The target is a cupin from Mycobacteriaceae.

Target sequence: MSVSAFDARRTGVRRPLLAHAPAEPFGPARIAHWSSAANLDLLGTYLMVFDSTGVSDPWTLAYEESLYVISGEAWIVELAGEDECTSTASVGDLLVITRGATVRYGGMEGTQLLLSIAPVNWDTEGA

Starting binder sequence: QSAFDQFRSRFENAKDPEEQQAVLEAFRAYLRRNPGAPGKMSGEEWRFFRDAQKYVREELRRQQ

Folding the sequences together gives this model.
């Protein structure tokens, strides 16, 4: 009996299921690894859901990231000198974060963000 | 006195979970109205606020 998230007959178009995506906590939020089962070479796609209103600890990106607001309100706090710079976004907005930036991920409780990154193997690149 | 210090004082002096919840909602409204405020809060202040939200959520659940 198959338990795969993918139909074995498909090679180019894949439909990874969010219900099967592994998830982990990240500050006030959870991050579901939505595209994990699709085994993509470059792109990773995640759902970030804020369980509380808040801002994460700093994170330095070893990749480029797009962040699309599915619902709610988000803010990204970039650590650049004495005063931290905040970029805000609401439903339908896009923020992009360059490789090497250090940011804190923030949002109102209930906010949902679609994150896409490249490269997806940033933590094992060149292995 | 920062907006976070006012929130913290009001939260700590609230007499019951219903008042605590009202204080939390007021601070959430403040954050929504003041987009620059998130960048001015420290990690310690954010952790306090996160913990306060979790505490009140559990207290209100327990009362049901």
């Amino acid at each position: 009996m198959s338990v795969s998230a993918f139909d074995a007959r498909r090679t180019g178009v894949r439909r990874p299921l969010l219900a099967h995506a592994p998830a982990e906590p990240f500050g006030p939020a959870r991050i579901a690894h939505w595209s994990s089962a699709a085994n993509l070479d470059l792109l990773g796609t995640y759902l970030m859901v804020f369980d509380s209103t808040g801002v994460s600890d700093p994170w330095t990106l070893a990749y480029e990231e797009s962040l699309y607001v599915i619902s709610g309100e988000a803010w990204i706090v970039e650590l650049a000198g004495e005063d931290e710079c905040t970029s805000t976004a609401s439903v339908g907005d896009l923020l992009v974060i360059t490789r090497g930036a250090t940011v804190r991920y923030g949002g109102m409780e209930g906010t949902q963000l679609l994150l896409s990154i490249a490269p997806v193997n940033w933590d094992t690149e060149g292995a | 006195q920062s907006a976070f210090d006012q929130f913290r004082s009001r939260f700590e002096n609230a007499k019951d979970p219903e008042e605590q919840q009202a204080v939390l909602e007021a601070f959430r409204a403040y954050l929504r109205r003041n987009p620059g405020a998130p960048g001015k809060m420290s990690g310690e202040e954010w952790r306090f606020f996160r913990d306060a939200q979790k505490y009140v959520r559990e207290e209100l659940r327990r009362q049901q």

All structures and binding outcomes described here are computed predictions rather than measurements.

## Trial 1: Arg28→Tyr

The Arg28→Tyr variant, altered in helix 2 of the binder, is predicted to bind more weakly than the starting sequence, which remains the working design. Neither can be placed reliably on the target, so contacts cannot explain the difference.

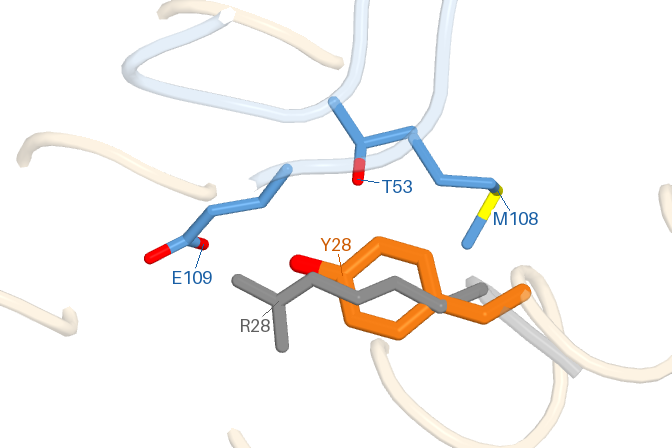
Arg28→Tyr near target Thr53, Met108 and Glu109, with the old side chain gray, the new one orange and target residues blue. Dashes in these pictures mark polar contacts in a single prediction; a bond that most other predictions lack is treated as absent in the text.

## Trial 2: Arg47→Asp

Arg47→Asp, in helix 4, appears to impair predicted binding and is discarded. The mutation reverses a charge, but with no dependable model of either complex, the loss cannot be traced to an interaction.

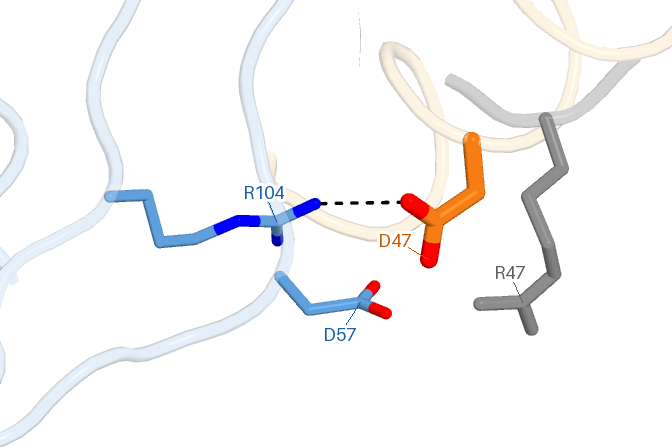
Arg47→Asp with target Asp57 and Arg104.

## Trial 3: Phe49→Arg

If Phe49→Arg is applied to helix 4, binding is expected to go down. An aromatic ring gives way to a charged group, and the binder's placement is uncertain before and after. The starting sequence is retained.

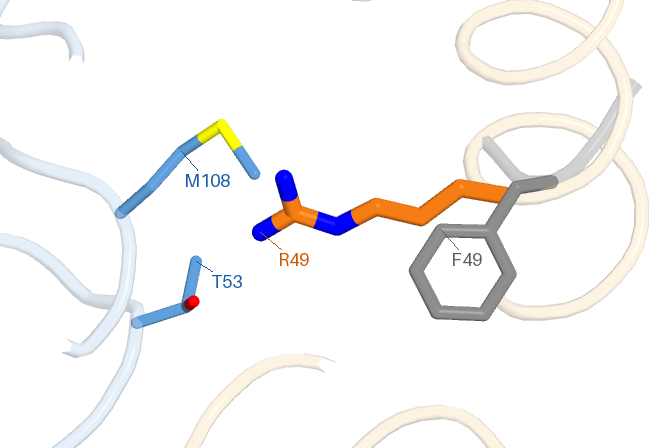
Phe49→Arg near target Thr53 and Met108, with the old binder superimposed on the new pose.

## Trial 4: Arg50→Ile

With Arg50→Ile, also in helix 4, predicted binding improves greatly. The binder now adopts a well-defined pose, in which Ile50 rests against Pro28 and Gly54 in the target's loops. A proline ring and a glycine offer no charge to pair with arginine, so a compact hydrophobic side chain plausibly suits them better. This variant becomes the working design.

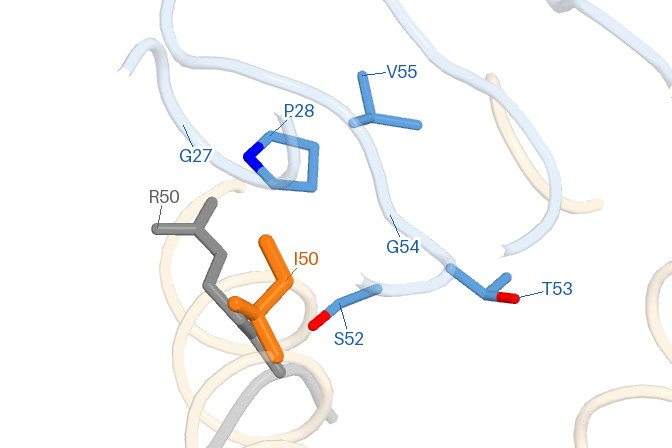
Arg50→Ile among target Gly27, Pro28 and Ser52 to Val55.

## Trial 5: Arg57→Tyr

The Arg57→Tyr variant is expected to bind far more weakly than the working design and is set aside. From helix 4, Arg57 hydrogen-bonds to target Ser52 and the backbone of Asp51, and forms a salt bridge with target Glu109. Tyrosine lacks the positive charge and multiple donors, which may be why the variant has no reliable pose.

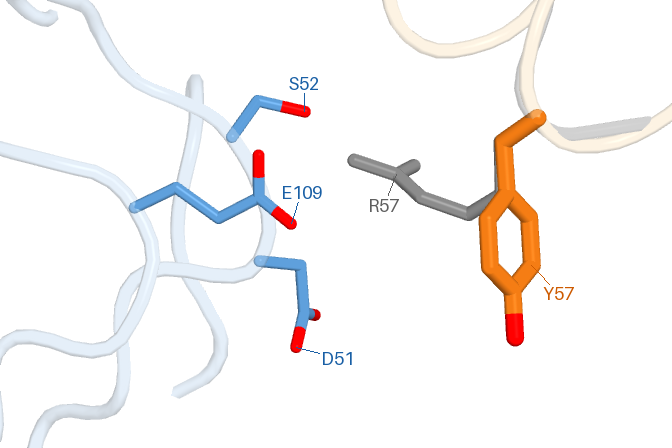
Arg57→Tyr overlaid on the earlier pose, with target Asp51, Ser52 and Glu109.

## Trial 6: Phe49→Arg alongside Ile50

Phe49→Arg, now made in the presence of Ile50, appears to impair modelled binding severely. In the working design, Phe49 lies against target Thr53, whereas the variant cannot be positioned with confidence. A charged side chain is probably a poor substitute in this nonpolar contact, and phenylalanine stays.

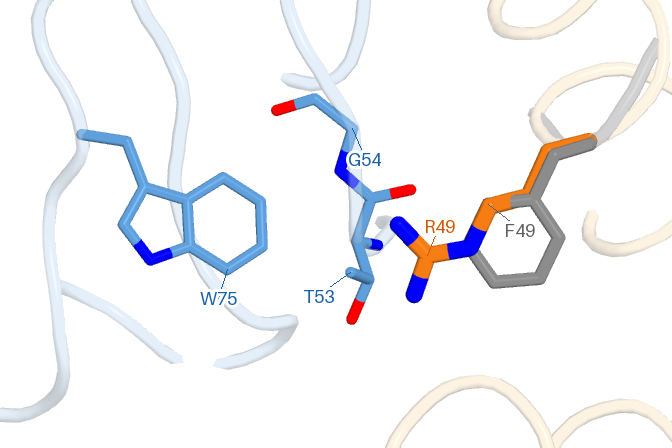
Phe49→Arg overlaid on the earlier pose, with target Thr53, Gly54 and Trp75.

## Trial 7: Met41→Gln

If Met41→Gln is introduced into a binder loop, binding is predicted to fall sharply. Met41 only grazes target Arg104, yet the more polar glutamine leaves the complex ill defined. So slight a contact does not account for the loss. Methionine is kept.

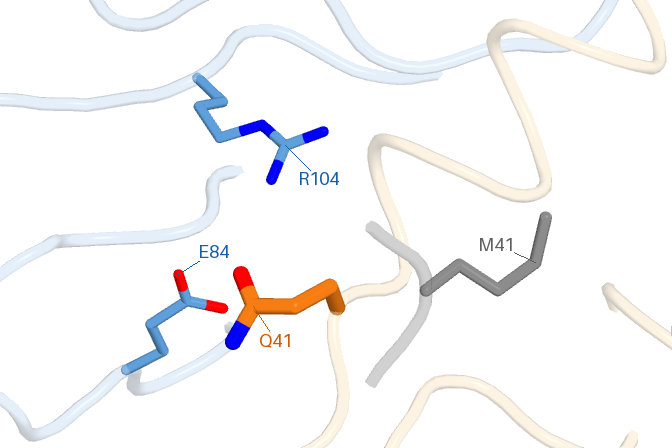
Met41→Gln overlaid on the earlier pose, with target Glu84 and Arg104.

## Trial 8: Lys54→Leu

In the case of Lys54→Leu, in helix 4, computed binding suffers heavily, and the mutation is dropped. Lys54 makes only marginal contact with target Gly27 and Ser52, which leaves unexplained why the leucine variant finds no settled position.

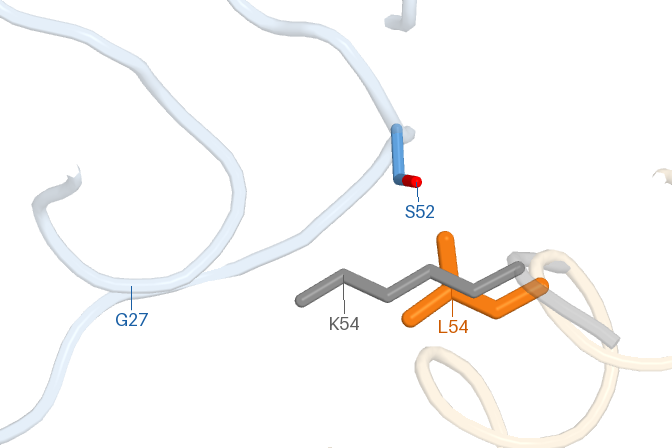
Lys54→Leu beside target Gly27 and Ser52.

## Trial 9: Pro35→His

The Pro35→His variant is predicted to show much weaker binding than the working design and is not retained. Pro35, in helix 3, just brushes target Thr86 and Thr88, and with histidine the pose becomes uncertain. The contacts explain little, although proline's rigidity may help shape this part of the binder.

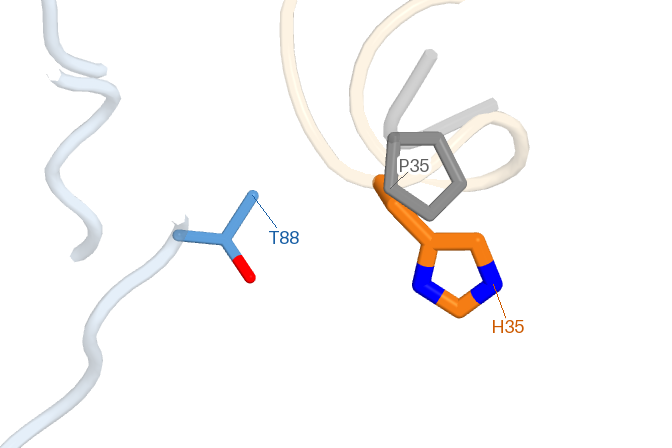
Pro35→His overlaid on the earlier pose, with target Thr88.

## Trial 10: Pro38→Ile

Pro38→Ile, also in helix 3, appears to improve predicted binding. Both residues sit against Trp75 on a target strand, but the larger, branched isoleucine may cover the indole ring more effectively. The gain comes even though binder Leu31 loses its own contact with that tryptophan. Ile38 joins Ile50 in the working design.

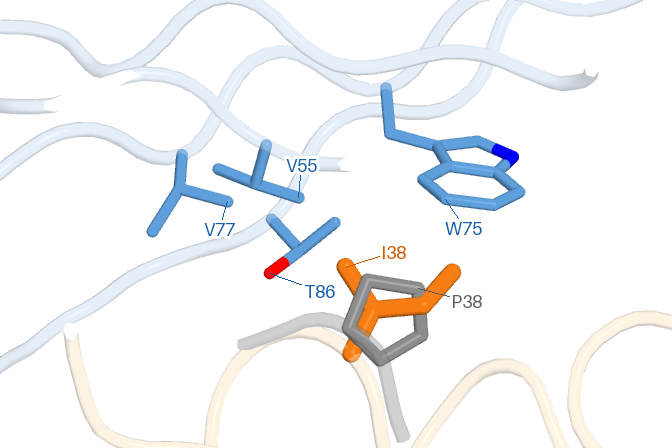
Pro38→Ile with target Val55, Trp75, Val77 and Thr86.

## Trial 11: Ile38→Val

If Ile38→Val is applied, binding is expected to stay roughly flat. Valine preserves the contact with target Trp75, suggesting that a branched hydrophobic side chain suffices and that isoleucine's extra carbon adds little. The working design keeps Ile38.

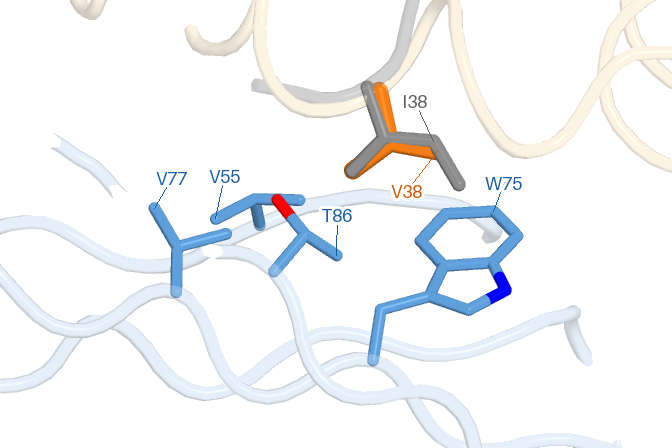
Ile38→Val with target Val55, Trp75, Val77 and Thr86.

## Trial 12: Gln53→Met

With Gln53→Met, in helix 4, predicted binding suffers greatly. Binder Gln53 fits against target Ser52 and Thr53 and hydrogen-bonds to the latter's backbone. Methionine is similar in size but has no amide, so the loss of a defined pose suggests that this hydrogen bond matters. Glutamine remains.

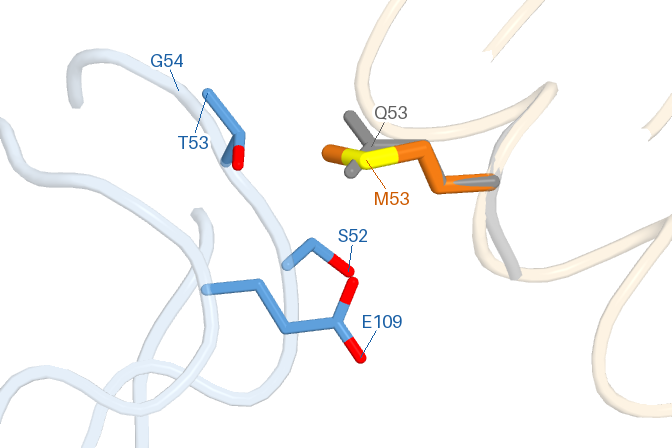
Gln53→Met overlaid on the earlier pose, with target Ser52, Thr53, Gly54 and Glu109.

## Trial 13: Arg28→Ala

The Arg28→Ala variant is expected to bind more strongly than the working design. Arg28 contacts target Thr53 and Met108 and forms a salt bridge with Glu109. Alanine keeps only the Thr53 contact, while binder Arg32, one turn along helix 2, gains packing against target Glu73. A small residue may let the helix settle more favorably, which would also fit the poorer result with bulky tyrosine in the starting sequence. Ala28 is carried forward.

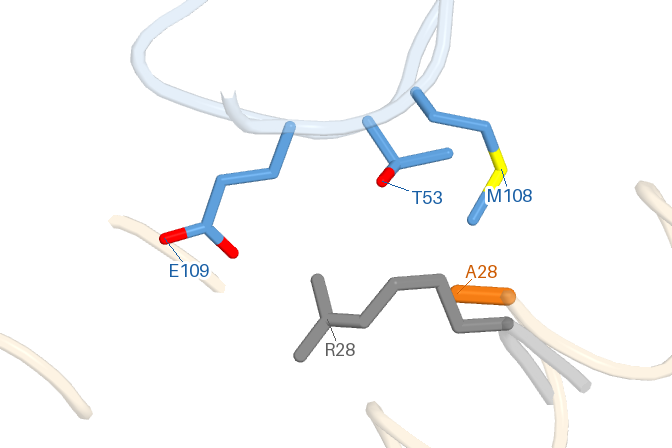
Arg28→Ala near target Thr53, Met108 and Glu109.

## Trial 14: Arg57→Ser

Arg57→Ser appears to weaken computed binding drastically and is rejected. The variant has no dependable placement. Serine is uncharged and probably too short to replace arginine's bonds to target Asp51, Ser52 and Glu109. As with tyrosine, a hydroxyl seems insufficient here.

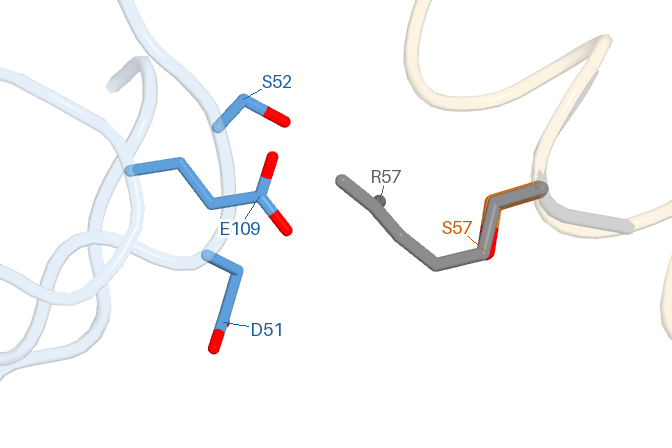
Arg57→Ser overlaid on the earlier pose, with target Asp51, Ser52 and Glu109.

## Trial 15: Arg32→His

If Arg32→His is made in helix 2, binding is predicted to drop steeply. Arg32 lies along target Glu73 and Met108 and forms a salt bridge with the glutamate. Histidine, shorter and mostly neutral, presumably cannot maintain that pairing, and the binder's orientation becomes unclear. Arg32 is preserved.

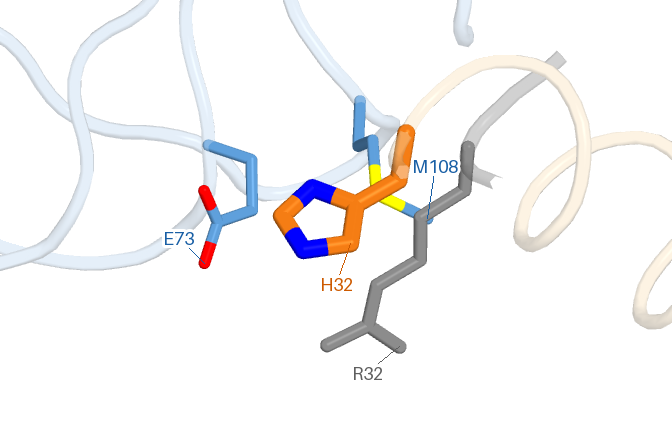
Arg32→His beside target Glu73 and Met108.

## Trial 16: Arg47→Glu

As for Arg47→Glu, in helix 4, predicted binding is essentially unaffected. The salt bridge to target Asp57 disappears and Glu47 finds no lasting partner, while binder Pro35 gains contact with target Thr88. The bridge may contribute little, or the new contact may offset its loss. Aspartate fared worse here, but in a different background, and it is generally less suited to helices. The working design keeps Arg47.

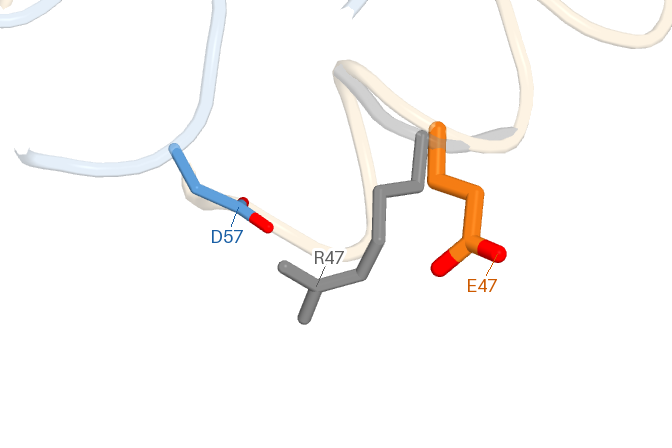
Arg47→Glu beside target Asp57.

## The resulting design and the target's preferences

The best design combines Arg28→Ala, Pro38→Ile and Arg50→Ile. It has a confidently modelled interface and is predicted to bind far better than the starting sequence.

Final sequence: QSAFDQFRSRFENAKDPEEQQAVLEAFAAYLRRNPGAIGKMSGEEWRFFIDAQKYVREELRRQQ

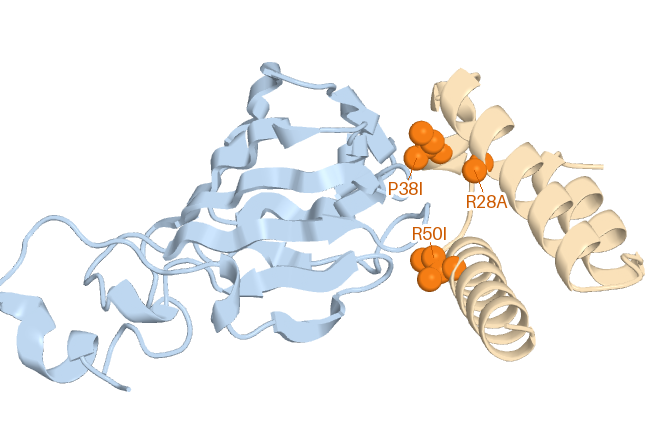
The final complex, with the target pale blue, the binder pale orange and the side chains that differ from the start as orange spheres.

The predictions favor a binder whose helix 4 follows the target loop from Asp51 to Val55. Its nonpolar contacts come from a compact hydrophobic residue at position 50 against target Pro28 and Gly54, phenylalanine at 49 against Thr53, and tryptophan at 46, which was never varied, against Gly54 and Val55. Its polar contacts call for glutamine at 53 to bond with the loop backbone, and arginine at 57 to reach both the loop and target Glu109.

Elsewhere, the models prefer isoleucine or valine at binder position 38 against target Trp75, arginine at 32 paired with target Glu73, and a small residue at 28. The salt bridge from position 47 appears dispensable in the final design.

The predictions argue against bulk at binder position 28, arginine at 49 or 50, and replacements that remove the charge or hydrogen bonding at 32, 53 or 57. They also favor keeping binder Pro35, Met41 and Lys54: each touches the target only lightly, yet the one substitution tried at each carries a large predicted cost.